# Editing a nanobody against a nuclear transport factor 2 family protein

The target is a nuclear transport factor 2 family protein from Pseudomonadota: MSDSEAQQRLIALTKQYFVKGDAGDPSVLEMFSDQVQVYFPKFGTRTGKAAVLNFVQGLLGNLQSLTHAVESYNYLVVGNTVVVEGTESGVMRDGTSWPVEGRSEGRFCNVFEFDGDLITRVFIYVDPDFTGADEARRYWV

The starting nanobody, numbered sequentially along its chain: QLQLVESGGGLVQAGGSMRLSCAASRNVNIFEMGWHRQAPGKQRELVAKIISSFTEYADSVKGRFTISRDNTKNTVYLQMNSLKVEDTAVYYCAALRLIPNEEYWGQGTQVTVSS

Computed backbone of the complex, before any changes:
Amino acid sequence: MSDSEAQQRLIALTKQYFVKGDAGDPSVLEMFSDQVQVYFPKFGTRTGKAAVLNFVQGLLGNLQSLTHAVESYNYLVVGNTVVVEGTESGVMRDGTSWPVEGRSEGRFCNVFEFDGDLITRVFIYVDPDFTGADEARRYWV
Amino acid sequence: QLQLVESGGGLVQAGGSMRLSCAASRNVNIFEMGWHRQAPGKQRELVAKIISSFTEYADSVKGRFTISRDNTKNTVYLQMNSLKVEDTAVYYCAALRLIPNEEYWGQGTQVTVSS
Repeated sequence: MSDSEAQQRLIALTKQYFVKGDAGDPSVLEMFSDQVQVYFPKFGTRTGKAAVLNFVQGLLGNLQSLTHAVESYNYLVVGNTVVVEGTESGVMRDGTSWPVEGRSEGRFCNVFEFDGDLITRVFIYVDPDFTGADEARRYWV
Repeated sequence: QLQLVESGGGLVQAGGSMRLSCAASRNVNIFEMGWHRQAPGKQRELVAKIISSFTEYADSVKGRFTISRDNTKNTVYLQMNSLKVEDTAVYYCAALRLIPNEEYWGQGTQVTVSS
């Protein structure tokens, strides 16, 4: 497999991750290695599929929906690492949504590492302040 | 809509075995499937659940009960071995999904374990 074909394969797997996650499809768990590391802001790093499942259930339990427009993102591939940046959207179970102009963002950067076709690390960098609790600290705007 | 119908319950002697079935009206691959039970005067409790390749069991049934599914038949099973009188309850099949939030329950099947 050429380097270009290998890169396109990793991008396709990354897109599948988002599509399955948005659908609440538990087969997303089969995309991870047994020792996968997941990072999310304020919750830190979790290791292993069981810990990831526990985290995902807690996060998704507070959401009504989550959406990634996977065909619109910037994908950067170096070796077995995929960096993805773009904007996500969602609705909390209480009806609060993001992005909202001037207050919440939805901009994210995720870093994936692969071993073959399996995700060994996914570090999620997104502002988790969907409700605007940081409003008083937006002095740079 | 998703309909769940339990079957296989009945009377069994302590130490015996029984298999419960939960037939779903459509594909349930995307759901967390589970068995819950409610004994008289008690709250409903999780017995076993299956999501993707993961299973989880209540401590009281570990090593005795096995949850499985046959996706070609849209059916989930609970194999109950080494049954005890305290396993007597109405057993409910559940299908749960977080996004979108969906929760479906069957009507239940009675399991009675006699000493």

Every structure and binding outcome here is a computer prediction, not a measurement.

## CDR1 and CDR3

Q: Mutant 1 changes the binder's phenylalanine 31 to tryptophan and leucine 98 to tyrosine. Does this raise predicted binding?

A: It doesn't; it lowers it sharply. In the starting binder, Phe31 in CDR1 has no steady target contact, while Leu98 in CDR3 rests against target Leu60 and hydrogen-bonds through its backbone to target Arg93. The mutant cannot be placed reliably, so contacts do not explain the loss. The starting sequence remains the working design, on which edits are made and judged.

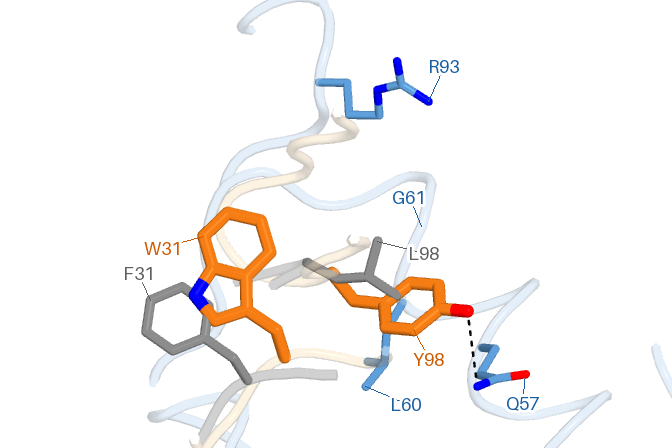
Leucine 98 to tyrosine and phenylalanine 31 to tryptophan, with old side chains gray, new ones orange, and target Gln57, Leu60, Gly61 and Arg93 blue. These views use one predicted model apiece and draw its polar contacts as dashes; the text follows the consensus of the predictions, so the two can differ.

Q: Is predicted binding preserved, improved or reduced in mutant 2, with leucine 98 to tyrosine and isoleucine 99 to phenylalanine?

A: Reduced. The binder's Ile99 lies against target Leu60, Leu63 and Ser65, sharing Leu60 with its neighbour. Two adjacent rings may be hard to accommodate in this design, though the mutant's position is too uncertain to tell.

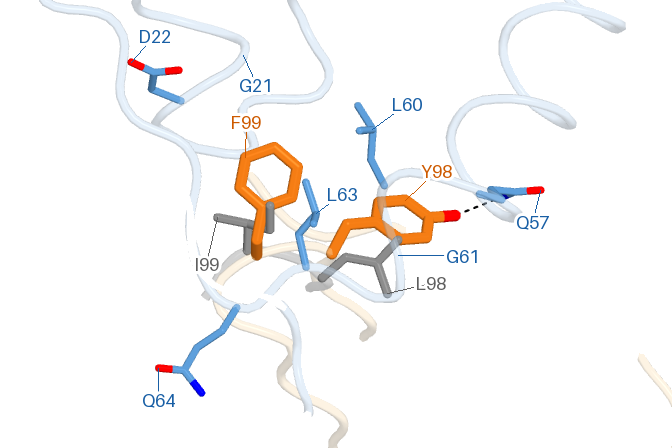
Isoleucine 99 to phenylalanine and leucine 98 to tyrosine, near target Asp22, Leu60, Gly61 and Leu63.

Q: Mutant 3 pairs phenylalanine 31 to tryptophan with isoleucine 99 to phenylalanine. Is that favourable or unfavourable for modelled binding?

A: Unfavourable. Both edits add bulk, one where the binder makes no steady contact and one where it already meets the target. Larger rings can bury more surface if they have room, but no dependable structure shows whether these do.

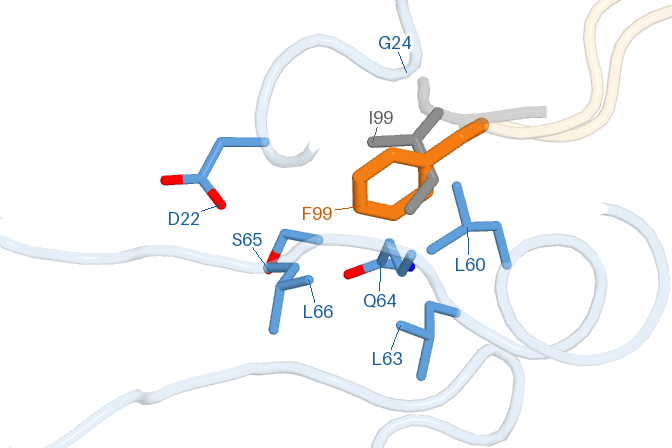
Isoleucine 99 to phenylalanine, among target Asp22, Gly24, Leu60 and Leu63 to Leu66.

## CDR2 and the loops beside it

Q: For predicted binding, is mutant 4, phenylalanine 31 to tryptophan with phenylalanine 54 to isoleucine, an upgrade or a downgrade?

A: A large downgrade. Phe54 in CDR2 covers target Leu29, Lys49, Ala50 and Leu53, a largely nonpolar helical surface when lysine's carbon chain is included. Isoleucine may cover less of it, but the new contacts are unresolved and neither edit can be blamed alone.

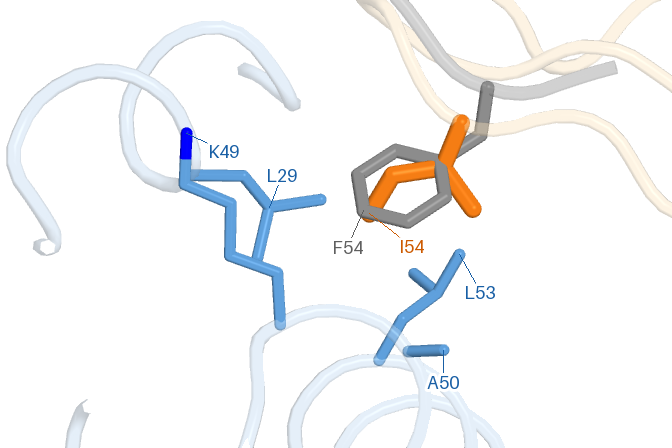
Phenylalanine 54 to isoleucine, beside target Leu29, Lys49, Ala50 and Leu53.

Q: Do isoleucine 30 to tyrosine and asparagine 101 to aspartate, in mutant 5, compromise recognition of the target?

A: Yes, predicted recognition is badly compromised. Ile30 in CDR1 touches target Asp25, and Asn101 in CDR3 touches target Arg93. Aspartate could in principle pair with that arginine, but no reliable complex emerges to support a salt bridge.

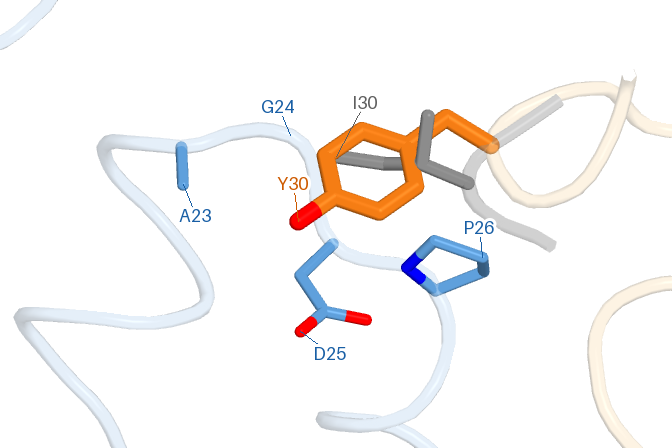
Isoleucine 30 to tyrosine, near target Ala23, Gly24, Asp25 and Pro26.

Q: What does mutant 6, phenylalanine 54 to isoleucine with isoleucine 99 to phenylalanine, do to predicted affinity?

A: It lowers it. The binder gives up a ring beside target Leu53 and gains one at the position facing target Leu60. Its composition is unchanged, which suggests that the placement of hydrophobic bulk matters, although the new arrangement is uncertain.

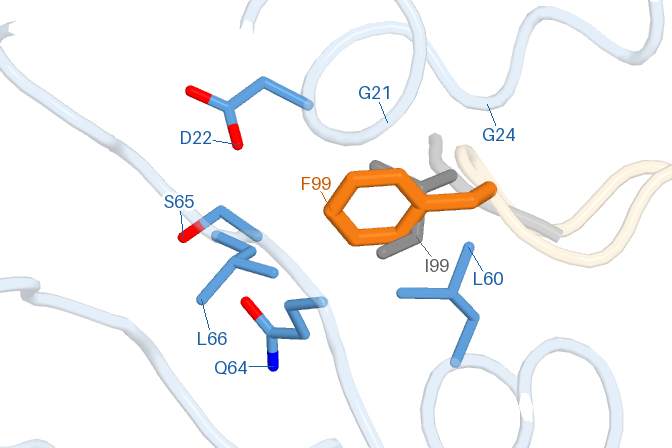
Isoleucine 99 to phenylalanine, near target Asp22, Gly24, Leu60 and Ser65.

Q: Mutant 7 carries phenylalanine 54 to isoleucine and leucine 98 to tyrosine. Does computed binding rise?

A: It doesn't; it falls. Both original side chains lie on target leucines, so the edits may disturb two nonpolar contacts at once. Without a trustworthy model of the complex, that remains an inference.

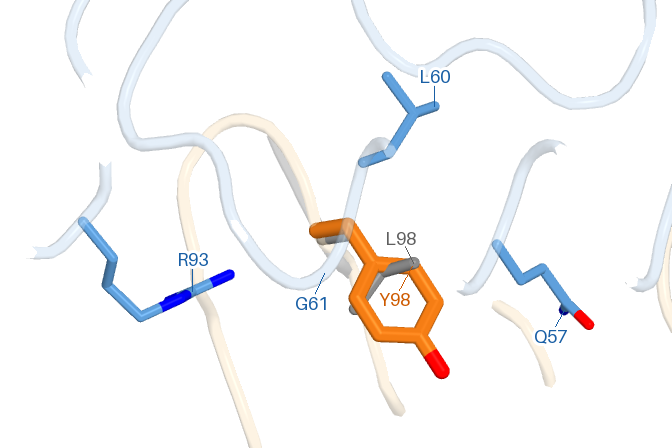
Leucine 98 to tyrosine, beside target Gln57, Leu60, Gly61 and Arg93.

Q: Is modelled binding preserved, improved or reduced in mutant 8, with glutamate 32 to histidine and isoleucine 51 to tyrosine?

A: Greatly reduced. Glu32 in CDR1 only grazes target Gln57, whereas Ile51 in CDR2 sits against target Pro26 and Leu53. Tyrosine may be too large for that space, and losing the negative charge could also matter. The mutant's contacts are too uncertain to decide.

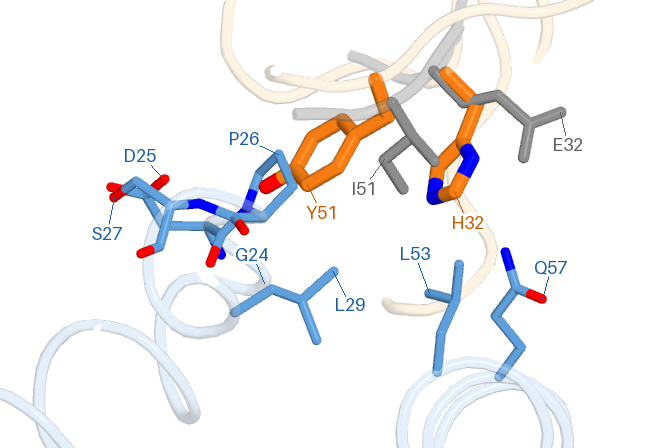
Isoleucine 51 to tyrosine and glutamate 32 to histidine, overlaid on the working design's pose near target Pro26, Leu53 and Gln57.

Q: Is mutant 9, phenylalanine 54 to isoleucine with proline 100 to asparagine, favourable or unfavourable for predicted binding?

A: Neither; it looks neutral. Ile54 keeps only target Lys49 from the ring's former patch. In CDR3, Pro100 merely brushes target Gln64, but Asn100 forms backbone-to-backbone hydrogen bonds with target Leu60 and Leu63. Unlike proline, asparagine has a backbone NH to donate.

The loop's other contacts shift. Binder Leu98 trades target Leu60 and Arg93 for contact with Pro26 and a backbone hydrogen bond to Gly61. Binder Ile99 gains target Gln64, and binder Asn101 loses target Arg93. Gains in CDR3 may offset the losses, but the working design stays as it is.

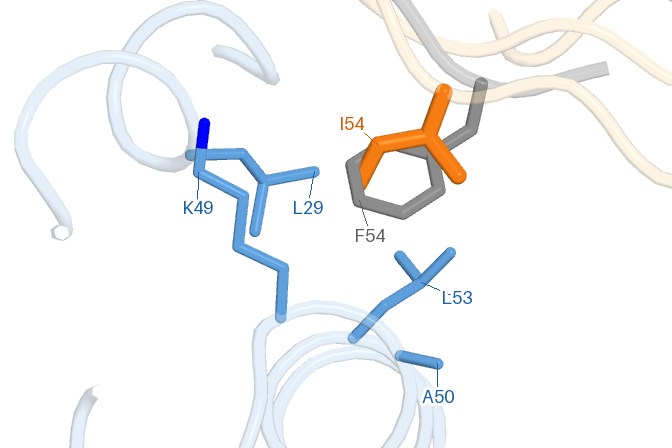
Phenylalanine 54 to isoleucine, with target Leu29, Lys49, Ala50 and Leu53.

Q: Mutant 10 combines phenylalanine 54 to isoleucine with leucine 98 to arginine. Is it an upgrade or a downgrade?

A: A steep downgrade in predicted binding, with no clear placement on the target. Besides removing the CDR2 ring, it puts a positive charge at a position facing target Leu60 and Arg93. Neither a nonpolar side chain nor a like charge is a natural partner for arginine, which may contribute.

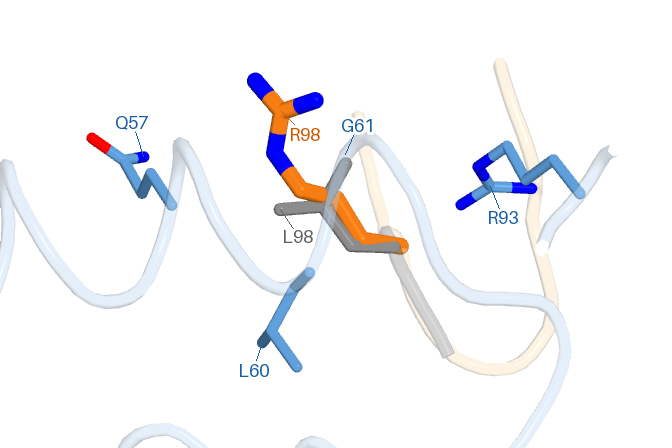
Leucine 98 to arginine, near target Gln57, Leu60, Gly61 and Arg93.

Q: Does mutant 11, asparagine 29 to leucine with serine 52 to histidine, compromise modelled recognition?

A: Yes, severely. Asn29 in CDR1 hardly reaches target Pro26, but Ser52 in CDR2 nestles against that proline and hydrogen-bonds to target Glu30. Histidine may be too bulky to reproduce this short polar contact, though where it would sit is unresolved.

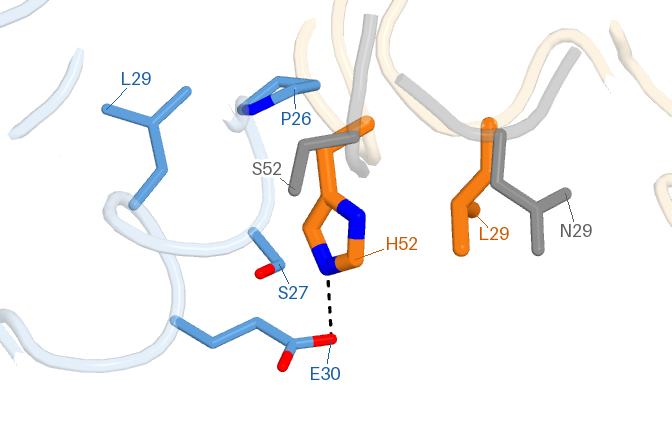
Serine 52 to histidine and asparagine 29 to leucine, beside target Pro26, Ser27, Leu29 and Glu30.

Q: What do phenylalanine 54 to glutamine and asparagine 101 to tryptophan, in mutant 12, do to expected affinity?

A: They lower it greatly. Glutamine offers a polar amide to the greasy patch around target Leu29 and Leu53, a plausible mismatch. Tryptophan can stack on arginine, but there is no dependable complex showing it doing so with target Arg93.

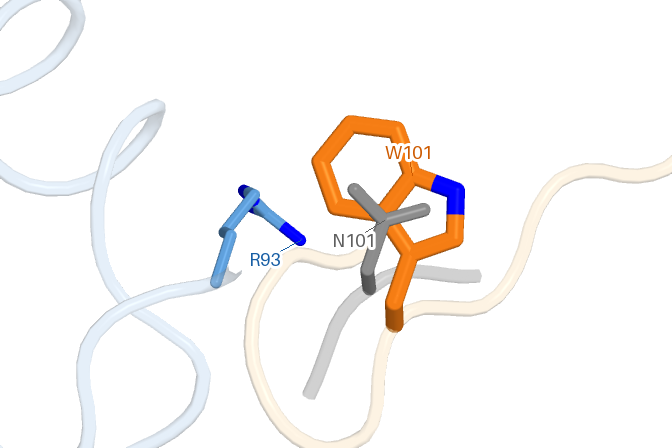
Asparagine 101 to tryptophan, overlaid on the working design's pose beside target Arg93.

Q: Mutant 13 changes serine 52 to leucine and asparagine 101 to glutamate. Does that raise predicted binding?

A: No, it drops a long way, and the binder's placement becomes uncertain. Leucine has no hydroxyl to offer target Glu30, which may be costly. Any attraction between the new glutamate and target Arg93 is apparently not enough to compensate.

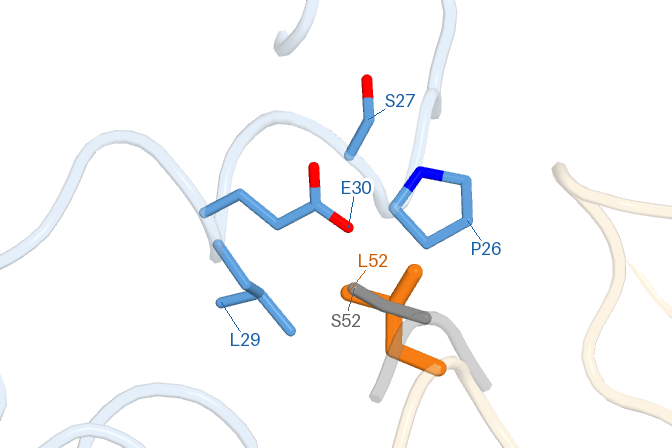
Serine 52 to leucine, near target Pro26, Ser27, Leu29 and Glu30.

Q: Following isoleucine 30 to phenylalanine and isoleucine 51 to tryptophan, is computed binding in mutant 14 preserved, improved or reduced?

A: Reduced. Between them, these isoleucines touch target Asp25, Pro26 and Leu53. The replacements cannot be located reliably, but a second loss with a ring at binder position 51 hints at limited room. Both times, another edit could share the blame.

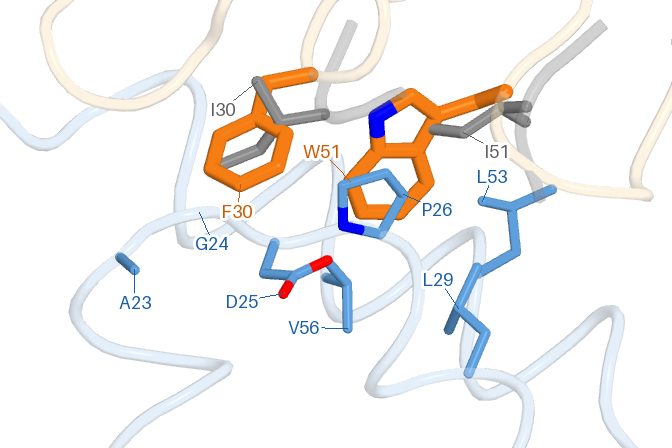
Isoleucine 51 to tryptophan and isoleucine 30 to phenylalanine, near target Asp25, Pro26, Leu53 and Val56.

## The rim and centre of the interface

Q: Is mutant 15, asparagine 29 to valine with proline 100 to glutamate, an upgrade or a downgrade for modelled binding?

A: A large downgrade. The original residues only skim target Pro26 and Gln64, respectively, and the mutant has no well-defined position, so contacts do not explain the result. A change in loop shape is one possibility.

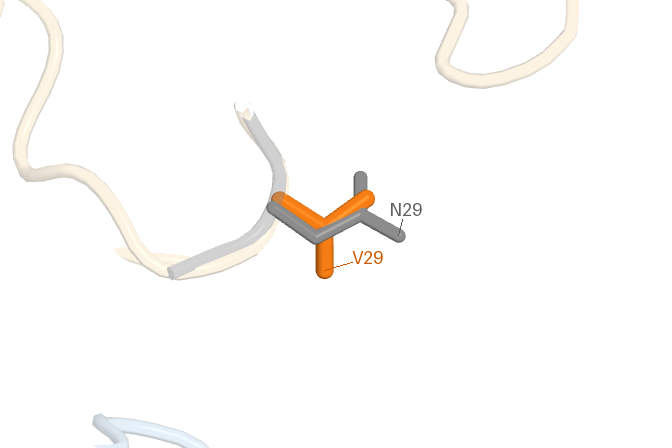
Asparagine 29 to valine, overlaid on the working design's pose, with no target residue close enough to draw.

Q: Does mutant 16, valine 28 to glycine with isoleucine 99 to phenylalanine, compromise recognition?

A: No, predicted recognition improves greatly, and both edits enter the working design. Phe99 keeps the contacts with target Leu60, Leu63 and Ser65 and adds Asp22, Ala23, Gly24 and Gln64, bridging two stretches of the target chain. Binder Asn29 now touches target Ala23 and hydrogen-bonds to its backbone, while binder Phe31 reaches target Pro26. In exchange, binder Ile51 leaves that proline, and binder Arg97 and Leu98 lose their hydrogen bonds to target Ala23 and Arg93, respectively.

Position 28 in CDR1 makes no steady target contact before or after. Yet Phe99 accompanies losses in mutants 2, 3 and 6, so flexible glycine may let CDR1 settle in a way that suits the ring. Neither edit is tested alone, and the credit belongs to the pair.

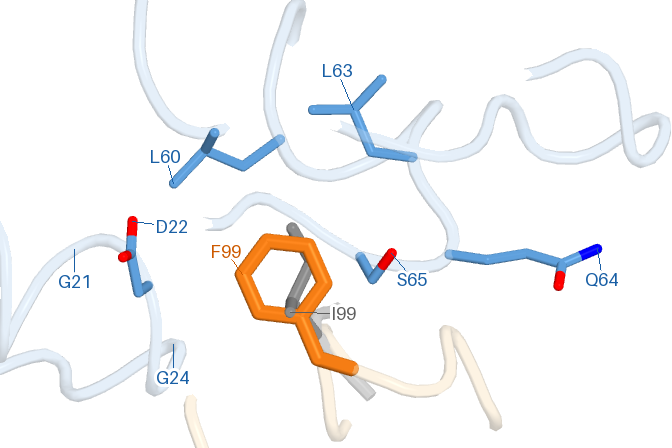
Isoleucine 99 to phenylalanine, among target Asp22, Gly24, Leu60, Leu63, Gln64 and Ser65.

Q: What does mutant 17, phenylalanine 31 to threonine with serine 53 to lysine, do to the working design's predicted affinity?

A: It lowers it sharply, and neither edit is kept. Binder Phe31 now lies against target Pro26 and Val56, and Ser53 in CDR2 hydrogen-bonds to target Glu30. Threonine may be too short to replace the ring, and lysine, despite its complementary charge, too long to replace serine. No reliable structure settles the matter.

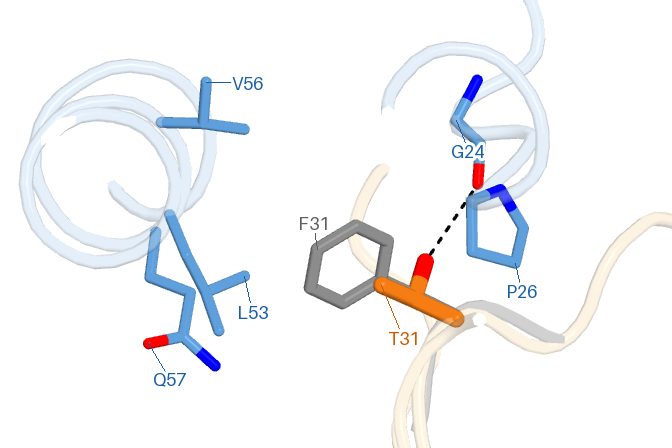
Phenylalanine 31 to threonine, near target Gly24, Pro26, Leu53, Val56 and Gln57.

Q: Mutant 18 applies phenylalanine 31 to tryptophan and leucine 98 to tyrosine to the working design. Does this raise predicted binding?

A: It does, and both edits are kept. Trp31 retains target Pro26 and Val56 and spreads onto the target's Gly24, Asp25, Val28, Leu29, Leu53 and Gln57. It also hydrogen-bonds to Gln57, and tryptophan's broad ring with a polar NH seems well suited to this mixed surface. Tyr98 keeps target Leu60 and exchanges Gly24 for Gly61, while binder Phe99 gains target Leu66 and loses Ala23.

The same edits cause a large predicted loss in mutant 1. The only difference is the binder's Gly28 and Phe99, so the value of one pair depends on the other.

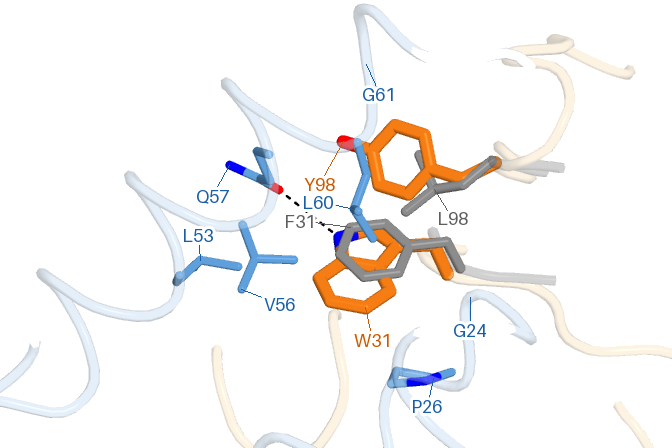
Phenylalanine 31 to tryptophan and leucine 98 to tyrosine, near target Pro26, Leu53, Val56, Gln57, Leu60 and Gly61.

## The whole interface

Mutant 18 is the best design overall, with a confidently modelled interface and far better predicted binding than the start. It carries valine 28 to glycine, phenylalanine 31 to tryptophan, leucine 98 to tyrosine and isoleucine 99 to phenylalanine.

Its sequence: QLQLVESGGGLVQAGGSMRLSCAASRNGNIWEMGWHRQAPGKQRELVAKIISSFTEYADSVKGRFTISRDNTKNTVYLQMNSLKVEDTAVYYCAALRYFPNEEYWGQGTQVTVSS

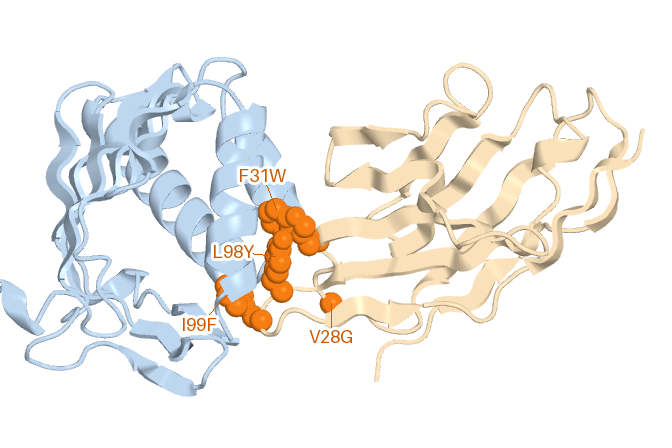
The final complex, with the target pale blue, the binder pale orange, and side chains that differ from the start as orange spheres.

The predictions favour a binder that spreads aromatic side chains over the target's helices and neighbouring loops. Binder Trp31 covers the surface from target Pro26 to Val56 and Gln57, and Phe54 covers target Leu29, Lys49, Ala50 and Leu53. In CDR3, Tyr98 lies over target Leu60 and Gly61, while Phe99 links target Asp22 and Gly24 with the stretch from Leu60 to Leu66. The new rings appear in improved designs only alongside glycine at binder position 28, so these edits are best considered together.

Around the rings, the predictions favour compact binder residues: Ile51 against target Leu53, Ser52 and Ser53 hydrogen-bonding to target Glu30, and Asn29 bonding to the backbone of target Ala23.

They argue against larger residues at binder positions 51 to 53, a small one at 31, a polar one at 54 and arginine at 98. Rings at 30 and acids or tryptophan at 101 show no benefit either. Each warning rests on paired edits in a single background, and may change when the neighbouring loops do.